# Tuning a nanobody against a response regulator receiver protein

The surface this nanobody covers runs along a beta strand and spreads onto the neighbouring loops and helices, mixing hydrophobic side chains with charged ones. It belongs to a response regulator receiver protein from Rhizorhabdus wittichii.

Target sequence: MTADLTPSARILIVEDNVAVARSLEILLTYLGHRCAATASAEEAERLDHQLFDLALVDILLPGASGLALADRIAARRPGIGIILMTGSPAHLHHPVAGFRRVLLKPFRPRELEEAIAHALRQRRRVEERRLAPLR

Starting nanobody: QVKLQESGGGLVQPGGSLRLSCASSVPLSSIDDFGWYRQAPGKQRELVAGINNGGSTNYADSVKGRFTISRDDAKNTVFLQMNSLTTEDTAVYYCNAQVKSGNIVDLYWGQGTQVTVSS

Predicted starting complex, target first:
């Protein structure tokens, strides 16, 4: 894969299931990304969010809402791409305003790759608009 | 990409009716599922009614028999007909659209329209 089609990204993973988190790290590294995996909202909040281009966040976290965490991350790092994950379609009833992409578990490696590529394109367009002349 | 615009909310007496509209910026055939959700003050947003691209519908128990979701593909609009309204139906009503590609789900929300049921 050329860098022009799927550029390397720095990805925060927030997933309390160790096996799932490890599988994601392996896949994302294979796809050319750099990852930091965290198992809780508290651990994720302690990281410097400016280090990341995307956050991949499970909606269900122990003792915390992944939706609320994603809101806080986006507030601290405007323009970060957020991709939510859930094993339950019922969680689609509670999205917070501003989050538009969800991966339903189990998802295929190609689906994760597509979601990431789309999020990186959205992020680039936002940055270009911020820097564009007003006229 | 998908913009949703709700309309038709307002003040109505108990027992009355309202029809909400959700206009889509894209053809309805490109959307897999539409839903109407509502959020009363201090409560979480809840599903009221849903309709998929095949026309299959589902409803919350609290509105069955009183509310009807429908779609008009020629007008790119989804409707919620609300009959026999009670004060418990007072809420902001939101339109939701879901576009699915395998296990990727893109969710789009409108800004909401207020429904107030009061004598």
């Amino acid at each position: 894969m050329t860098a022009d089609l799927t550029p390397s990204a720095r990805i925060l993973i927030v997933e309390d299931n160790v096996a799932v988190a490890r599988s994601l790290e392996i896949l994302l590294t294979y796809l050319g990304h750099r990852c930091a995996a965290t198992a809780s909202a508290e651990e994720a909040e302690r990281l410097d969010h400016q280090l990341f281009d995307l956050a991949l966040v499970d909606i269900l976290l122990p003792g915390a809402s992944g939706l609320a965490l994603a809101d806080r991350i986006a507030a601290r790092r405007p323009g970060i791409g957020i991709i939510l994950m859930t094993g339950s379609p019922a969680h689609l009833h509670h999205p917070v305003a501003g989050f538009r992409r969800v991966l339903l578990k189990p998802f295929r490696p190609r689906e994760l790759e597509e979601a990431i590529a789309h999020a990186l394109r959205q992020r680039r367009r936002v940055e270009e608009r911020r820097l564009a002349p007003l006229r | 990409q998908v913009k949703l615009q709700e309309s038709g909310g307002g003040l109505v007496q108990p027992g009355g009716s309202l029809r909400l509209s959700c206009a889509s910026s894209v053809p309805l055939s490109s959307i897999d599922d539409f839903g109407w959700y509502r959020q009363a003050p201090g409560k979480q947003r809840e599903l009221v009614a849903g309709i998929n691209n095949g026309g299959s519908t589902n409803y919350a128990d609290s509105v069955k028999g009183r509310f009807t979701i429908s779609r008009d593909d020629a007008k790119n609009t989804v409707f919620l007909q609300m009959n026999s309204l009670t004060t418990e139906d007072t809420a902001v009503y939101y339109c939701n659209a879901q576009v699915k590609s395998g296990n990727i789900v893109d969710l789009y929300w409108g800004q909401g329209t207020q429904v107030t049921v009061s004598s």

Residues are numbered sequentially along each chain, with no antibody scheme. Every structure and effect described here comes from a computational prediction, and none is measured.

The nanobody's CDR3 loop lies along the target strand, with binder residues 103, 105 and 107 hydrogen bonding backbone to backbone with target L104, V102 and R100. Each candidate is compared with the parent sequence, the best design up to that point.

## Candidate 1: G102E/I104V/D106T/Y108H

In the binder, G102 grazes target E111, I104 rests against target R101, L103 and E111, D106 forms a salt bridge with target R101, and Y108 has no steady partner.

Predicted engagement of the target wanes sharply, and no reliable pose emerges. Losing the salt bridge or placing an acid near target E111 could contribute, but the replacements cannot be separated.

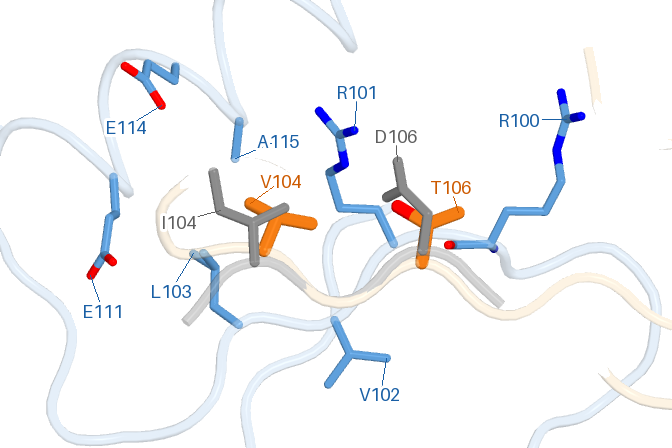
I104V and D106T overlaid on the parent's pose near target R101, L103 and E111, with old side chains gray, new ones orange and target residues blue. Dashes in these pictures mark polar contacts in a single prediction; the text goes by what most predictions agree on, which may be fewer bonds.

## Candidate 2: D106Y/Y108W

Binder D106 pairs with target R101, while binder Y108 makes no lasting contact.

Under these replacements, predicted binding is better. Y106 lies against target F99, R101 and H118, and W108 also reaches F99. Binder S101 and I104 pick up target E114, though I104 leaves R101. The added aromatic packing plausibly outweighs the lost salt bridge. This becomes the parent sequence.

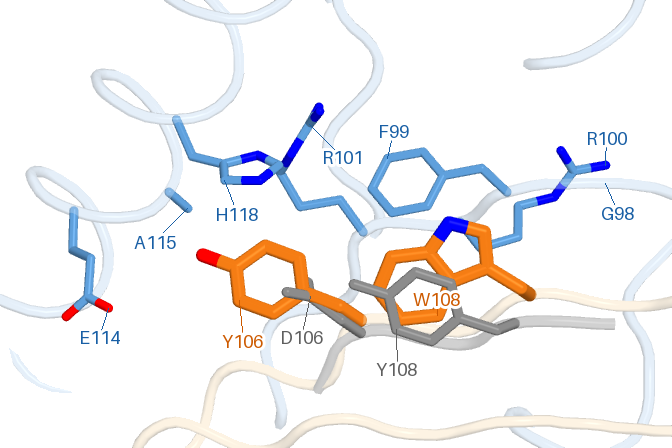
D106Y and Y108W beside target F99, R101 and H118.

## Candidate 3: N103R/Y106D

Binder N103 nestles against target L104, F107 and E111, hydrogen bonding to E111 and the backbones of L104 and P106. Binder Y106 covers target F99, R101 and H118.

By the model's reckoning, this variant is a weaker binder than its parent. R103 bonds to the target backbone from L104 to P106 but not to E111. D106 restores the salt bridge without reaching H118, and binder I104 slips off target L103 and E111. These losses may outweigh the gains.

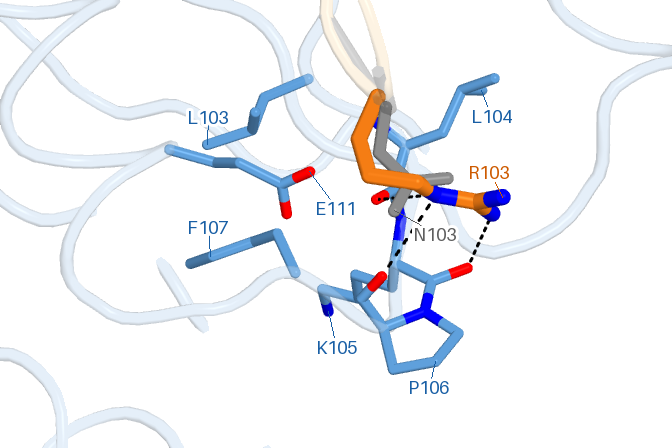
N103R beside target L104, P106, F107 and E111.

## Candidate 4: N103L

The amide-bearing N103 of the binder hydrogen bonds to target E111 and the P106 backbone.

Once N103L is made, the binder is expected to grip far more loosely, and it finds no convincing pose. Leucine is similar in size, but its side chain cannot hydrogen bond, which suggests that polar contacts matter here.

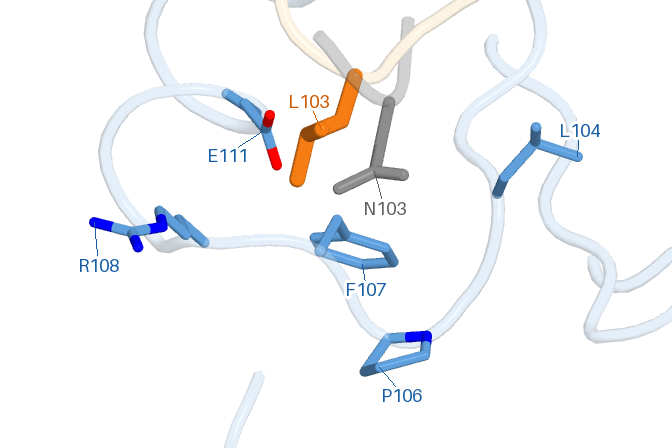
N103L overlaid on the parent's pose near target P106, F107 and E111.

## Candidate 5: V105I/Y106D

Binder V105 touches target L92 and L104, and binder Y106 spans target F99, R101 and H118.

Modelled engagement persists about unchanged. I105 keeps the backbone pairing and the L104 contact but loses L92, while D106 trades H118 for the R101 salt bridge. The changes may roughly cancel, and the parent stays.

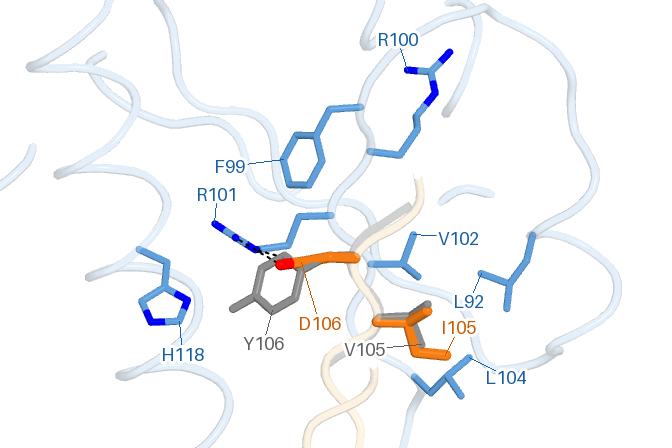
V105I and Y106D near target L92, R101, V102 and L104.

## Candidate 6: N103Y

Binder N103 sits among target L104, P106, F107 and E111.

Under N103Y, predicted binding is much worse, with no dependable pose. Tyrosine can donate a hydrogen bond, but its long, rigid ring probably puts the hydroxyl in the wrong place.

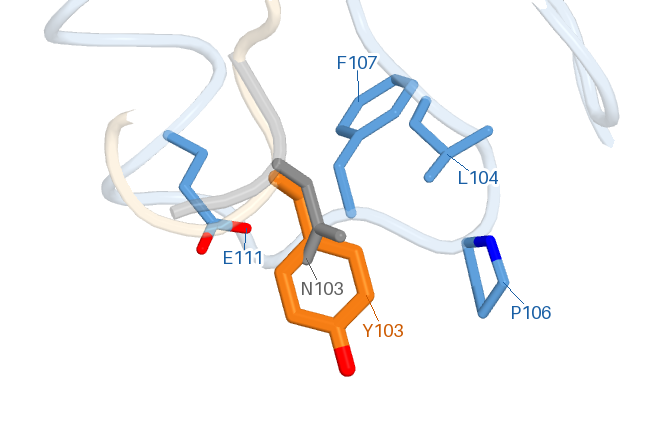
N103Y with target L104, P106, F107 and E111.

## Candidate 7: G102A/N103H/Y106N/L107I

Binder G102 and N103 meet target E111, and binder Y106 lies on target F99, R101 and H118. Binder L107 contacts target L92, R100 and V102.

The model rates this a far weaker binder and cannot place it with confidence. N106 offers neither a ring nor a charge to target R101, but any of the replacements could be responsible.

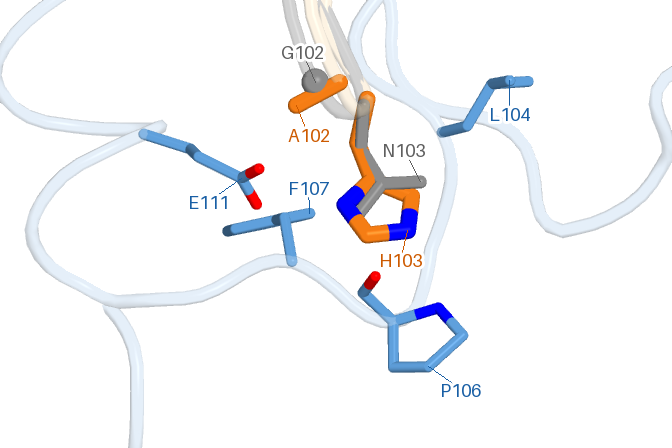
N103H and G102A near target P106, F107 and E111.

## Candidate 8: N103H/I104R/Y106F/L107R

Binder N103 bonds to target E111, and binder I104 rests on target L103, E111, E114 and A115. Binder Y106 and L107 lie against target R101 and R100 respectively, among other residues.

The predicted grip is far looser, and the pose is unresolved. The new arginines would put positive charge near the target's own R100 and R101, one possible cause among several.

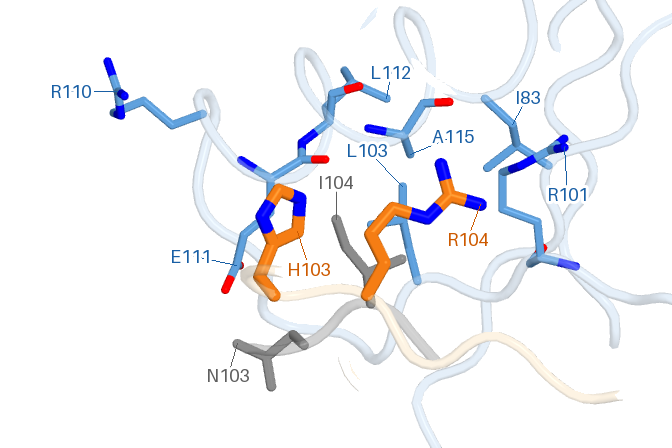
N103H and I104R overlaid on the parent's pose near target R101, L103 and E111.

## Candidate 9: I104K/V105F/L107T/W108H

Binder I104 contacts target L103 and A115, binder V105 and L107 share target L92, and binder W108 leans on target F99.

Computed engagement falls steeply, leaving no trustworthy pose. Hydrophobic contacts on both faces of the binder strand change at once, so no single replacement can be blamed.

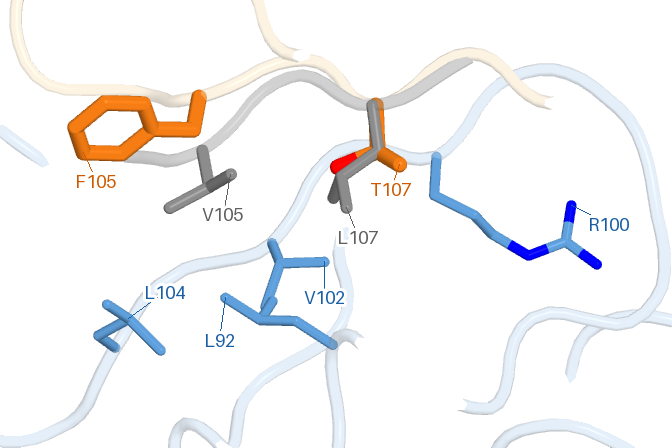
V105F and L107T overlaid on the parent's pose near target L92, R100, V102 and L104.

## Candidate 10: S101Y/N103L/Y106D/L107Y

Binder S101 and N103 hydrogen bond to target E114 and E111 respectively. Binder Y106 covers target F99, R101 and H118, and binder L107 touches target L92, R100 and V102.

Predicted binding is worse. Y101 reaches target H118, D106 pairs with R101, and Y107 stays on L92 and V102. L103 of the binder keeps its backbone pairing, so leucine can fit in this setting, but the lost hydrogen bonds to target P106, E111 and E114 are a likely cost.

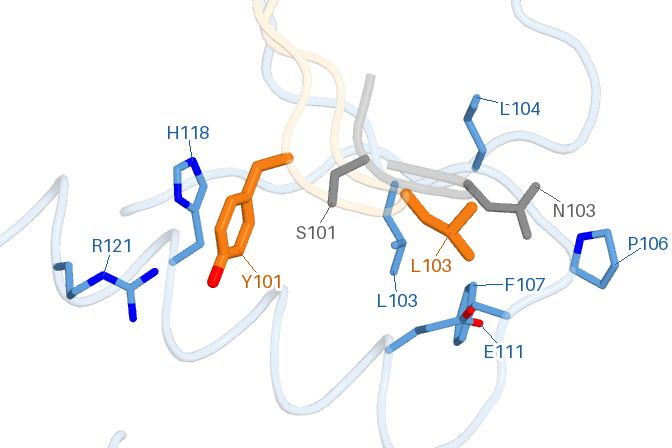
N103L and S101Y near target F107, E111 and H118.

## Candidate 11: G102S/Y106D

Binder G102 only brushes target E111, while binder Y106 lies across target F99, R101 and H118.

By the model's reckoning, the variant is a weaker binder. S102 gains a hydrogen bond to E111 and D106 a salt bridge to R101, while binder S101 lets go of target E114. The contacts do not clearly explain the decline.

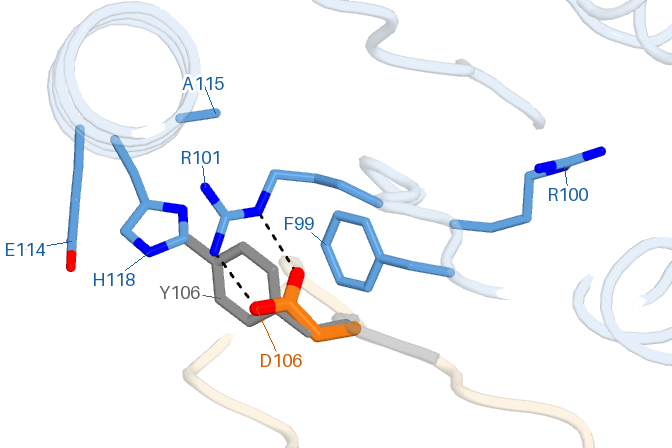
Y106D beside target F99, R101 and H118.

## Candidate 12: N103R/I104L/V105I/Y106D

Binder N103 bonds to target P106 and E111, and binder I104 rests on target L103, E111, E114 and A115. Binder V105 touches target L92 and L104, and binder Y106 covers target F99, R101 and H118.

With these replacements, the binder is expected to grip more tightly. Its R103 keeps the bond to target P106, its I105 stays on target L104, and its new leucine packs against target R101, L103, A115 and H118. D106 both pairs with R101 and hydrogen bonds to H118.

The other replacements bring no gain in candidates 3 and 5, which points to I104L, perhaps through a better fit between strand and helix. It is never tried alone, however, so the combination may be what matters. This is the new parent sequence.

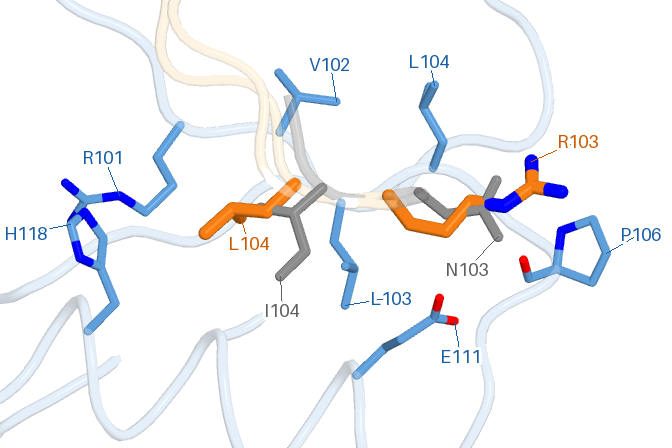
N103R and I104L near target R101, L103, P106, E111 and H118.

## Candidate 13: L107E

Binder L107 touches target L92 and R100 and pairs with the R100 backbone.

Predicted engagement intensifies. E107 keeps both kinds of contact with R100 but leaves L92, and binder W109 loses target H93. An acid may suit the positive surroundings of target R100, although no salt bridge appears and the contacts alone do not explain the gain. E107 joins the parent sequence.

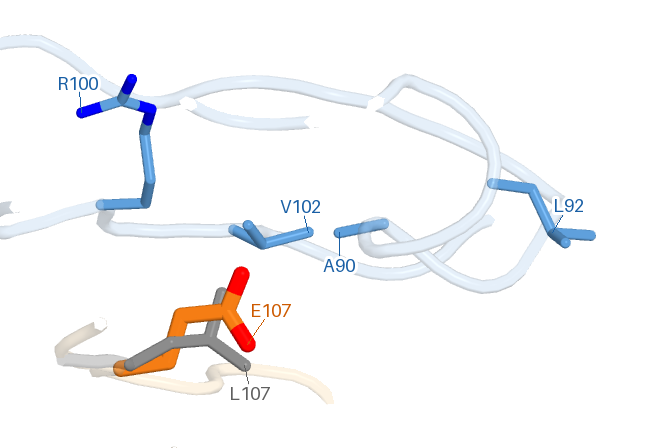
L107E near target L92, R100 and V102.

## Candidate 14: D106Y/E107M

Binder D106 contacts target F99, R101 and H118, and binder E107 lies along target R100.

Under this pair, modelled binding is much worse. Y106 covers the same residues and bonds to target E114, and M107 adds target L92 and V102, but the binder's L104 loses R101 and H118. Removing both acids beside the target's arginines is a likely cause. Tyrosine, part of the gain in candidate 2, may also compete with the leucine for space.

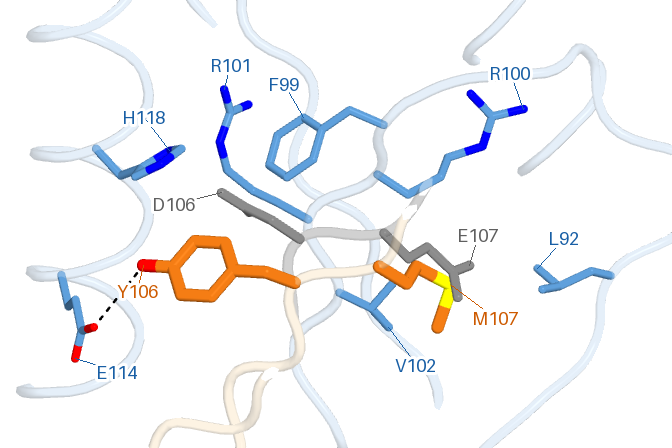
D106Y and E107M beside target F99, R100, R101 and H118.

## Candidate 15: R103H

Binder R103 lies against target L104, F107 and E111 and bonds to the P106 backbone.

The model reckons this variant a weaker binder. H103 keeps the P106 bond and adds one to E111, but no longer touches F107. That packing, or arginine's positive charge near E111, may be worth more than the new bond.

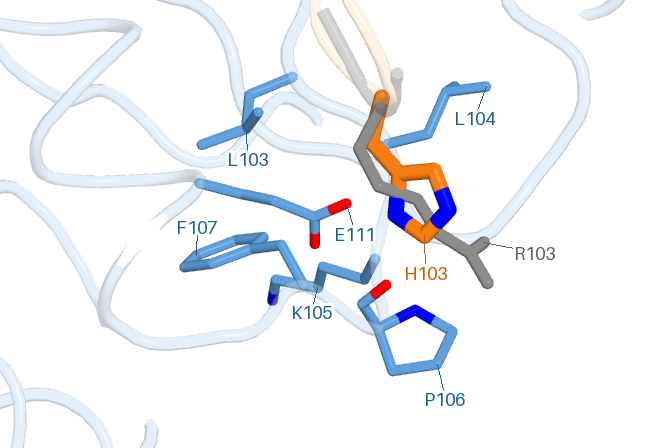
R103H among target L104, P106, F107 and E111.

## Candidate 16: R103V/I105V/D106Q/E107Q

Binder R103 bonds to target P106, binder I105 touches target L104, and binder D106 and E107 face target R101 and R100.

The expected grip is far looser, with no credible pose. Neutralising both acids and removing the polar side chain at 103 could each contribute.

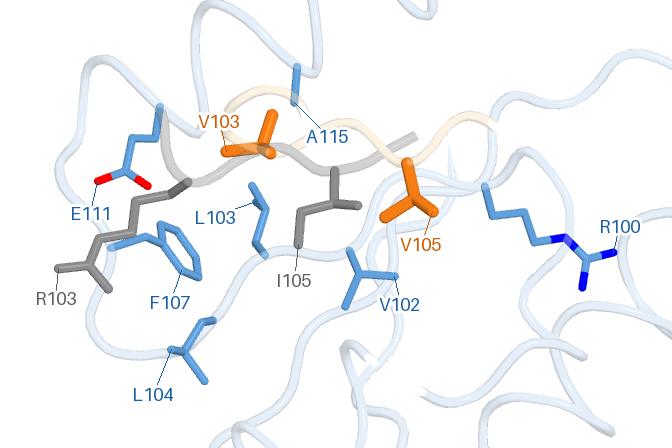
R103V and I105V near target V102, L104, F107 and E111.

## Candidate 17: R103I/L104F/I105V/D106Q

Binder R103 and I105 meet target L104, while the binder's own L104 and D106 share target R101 and H118.

Predicted engagement wanes sharply, and the pose is uncertain. The new side chains can supply neither the P106 hydrogen bond nor the R101 salt bridge, and phenylalanine may crowd the helix, but these effects are not separable.

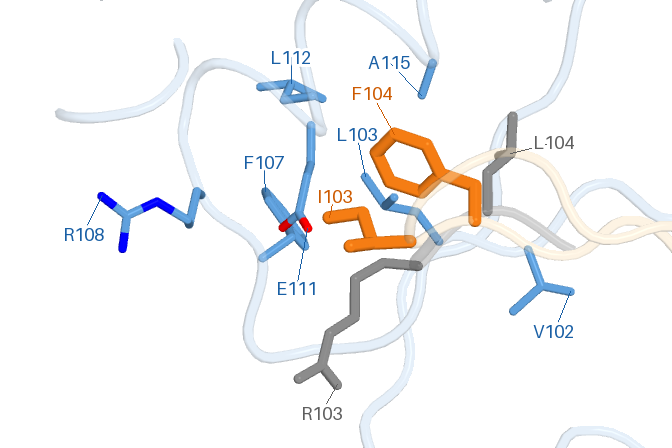
R103I and L104F overlaid on the parent's pose near target L103, F107, E111 and A115.

## Candidate 18: R103D/L104F

Binder R103 lies beside target F107 and E111, and binder L104 fits among target R101, L103, A115 and H118.

Computed binding is much worse, again without a settled pose. Aspartate may be repelled by target E111, the ring may be too bulky, or both.

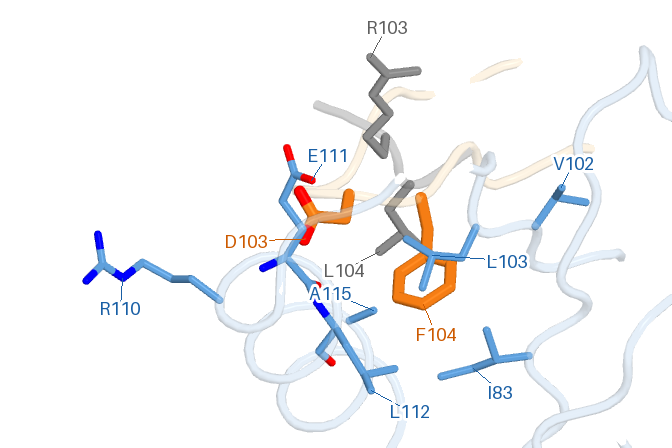
L104F and R103D overlaid on the parent's pose near target L103, E111 and A115.

## What this target wants

The best design is candidate 13, carrying N103R/I104L/V105I/L107E/Y108W, with D106 back as it began. Its modelled interface is confident, and it is predicted to bind far better than the starting nanobody.

Final nanobody: QVKLQESGGGLVQPGGSLRLSCASSVPLSSIDDFGWYRQAPGKQRELVAGINNGGSTNYADSVKGRFTISRDDAKNTVFLQMNSLTTEDTAVYYCNAQVKSGRLIDEWWGQGTQVTVSS

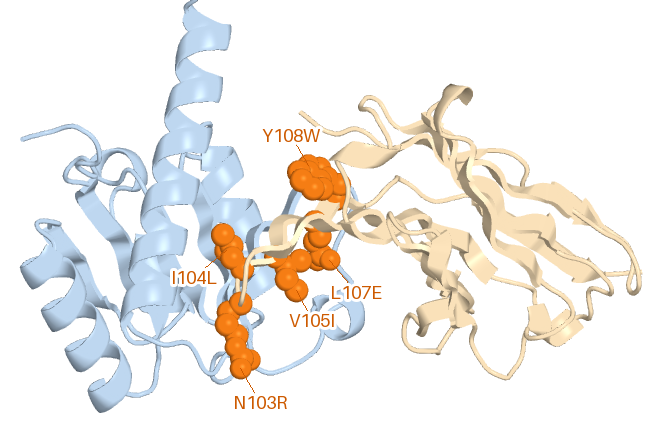
The final complex, with the target pale blue, the binder pale orange and side chains that differ from the start as orange spheres.

The predictions favor a CDR3 that pairs its backbone with target R100, V102 and L104, supported by framework residues such as W109 against the target's H91 to G98 stretch.

At binder position 103, they favor arginine or asparagine, which can bond to the target P106 backbone while touching F107. Position 104 suits an aliphatic residue against target L103 and A115, with leucine in the best combination. Position 105 accepts valine or isoleucine against target L104. Acids at 106 and 107 complement target R101 and R100, although tyrosine at 106 also serves in an earlier setting. Tryptophan at 108 covers target F99.

The predictions argue against leucine or tyrosine at binder position 103, against histidine there in place of arginine, and against removing both acids from the final loop. Phenylalanine or a positive charge at 104 also looks unpromising, though these appear only alongside other replacements.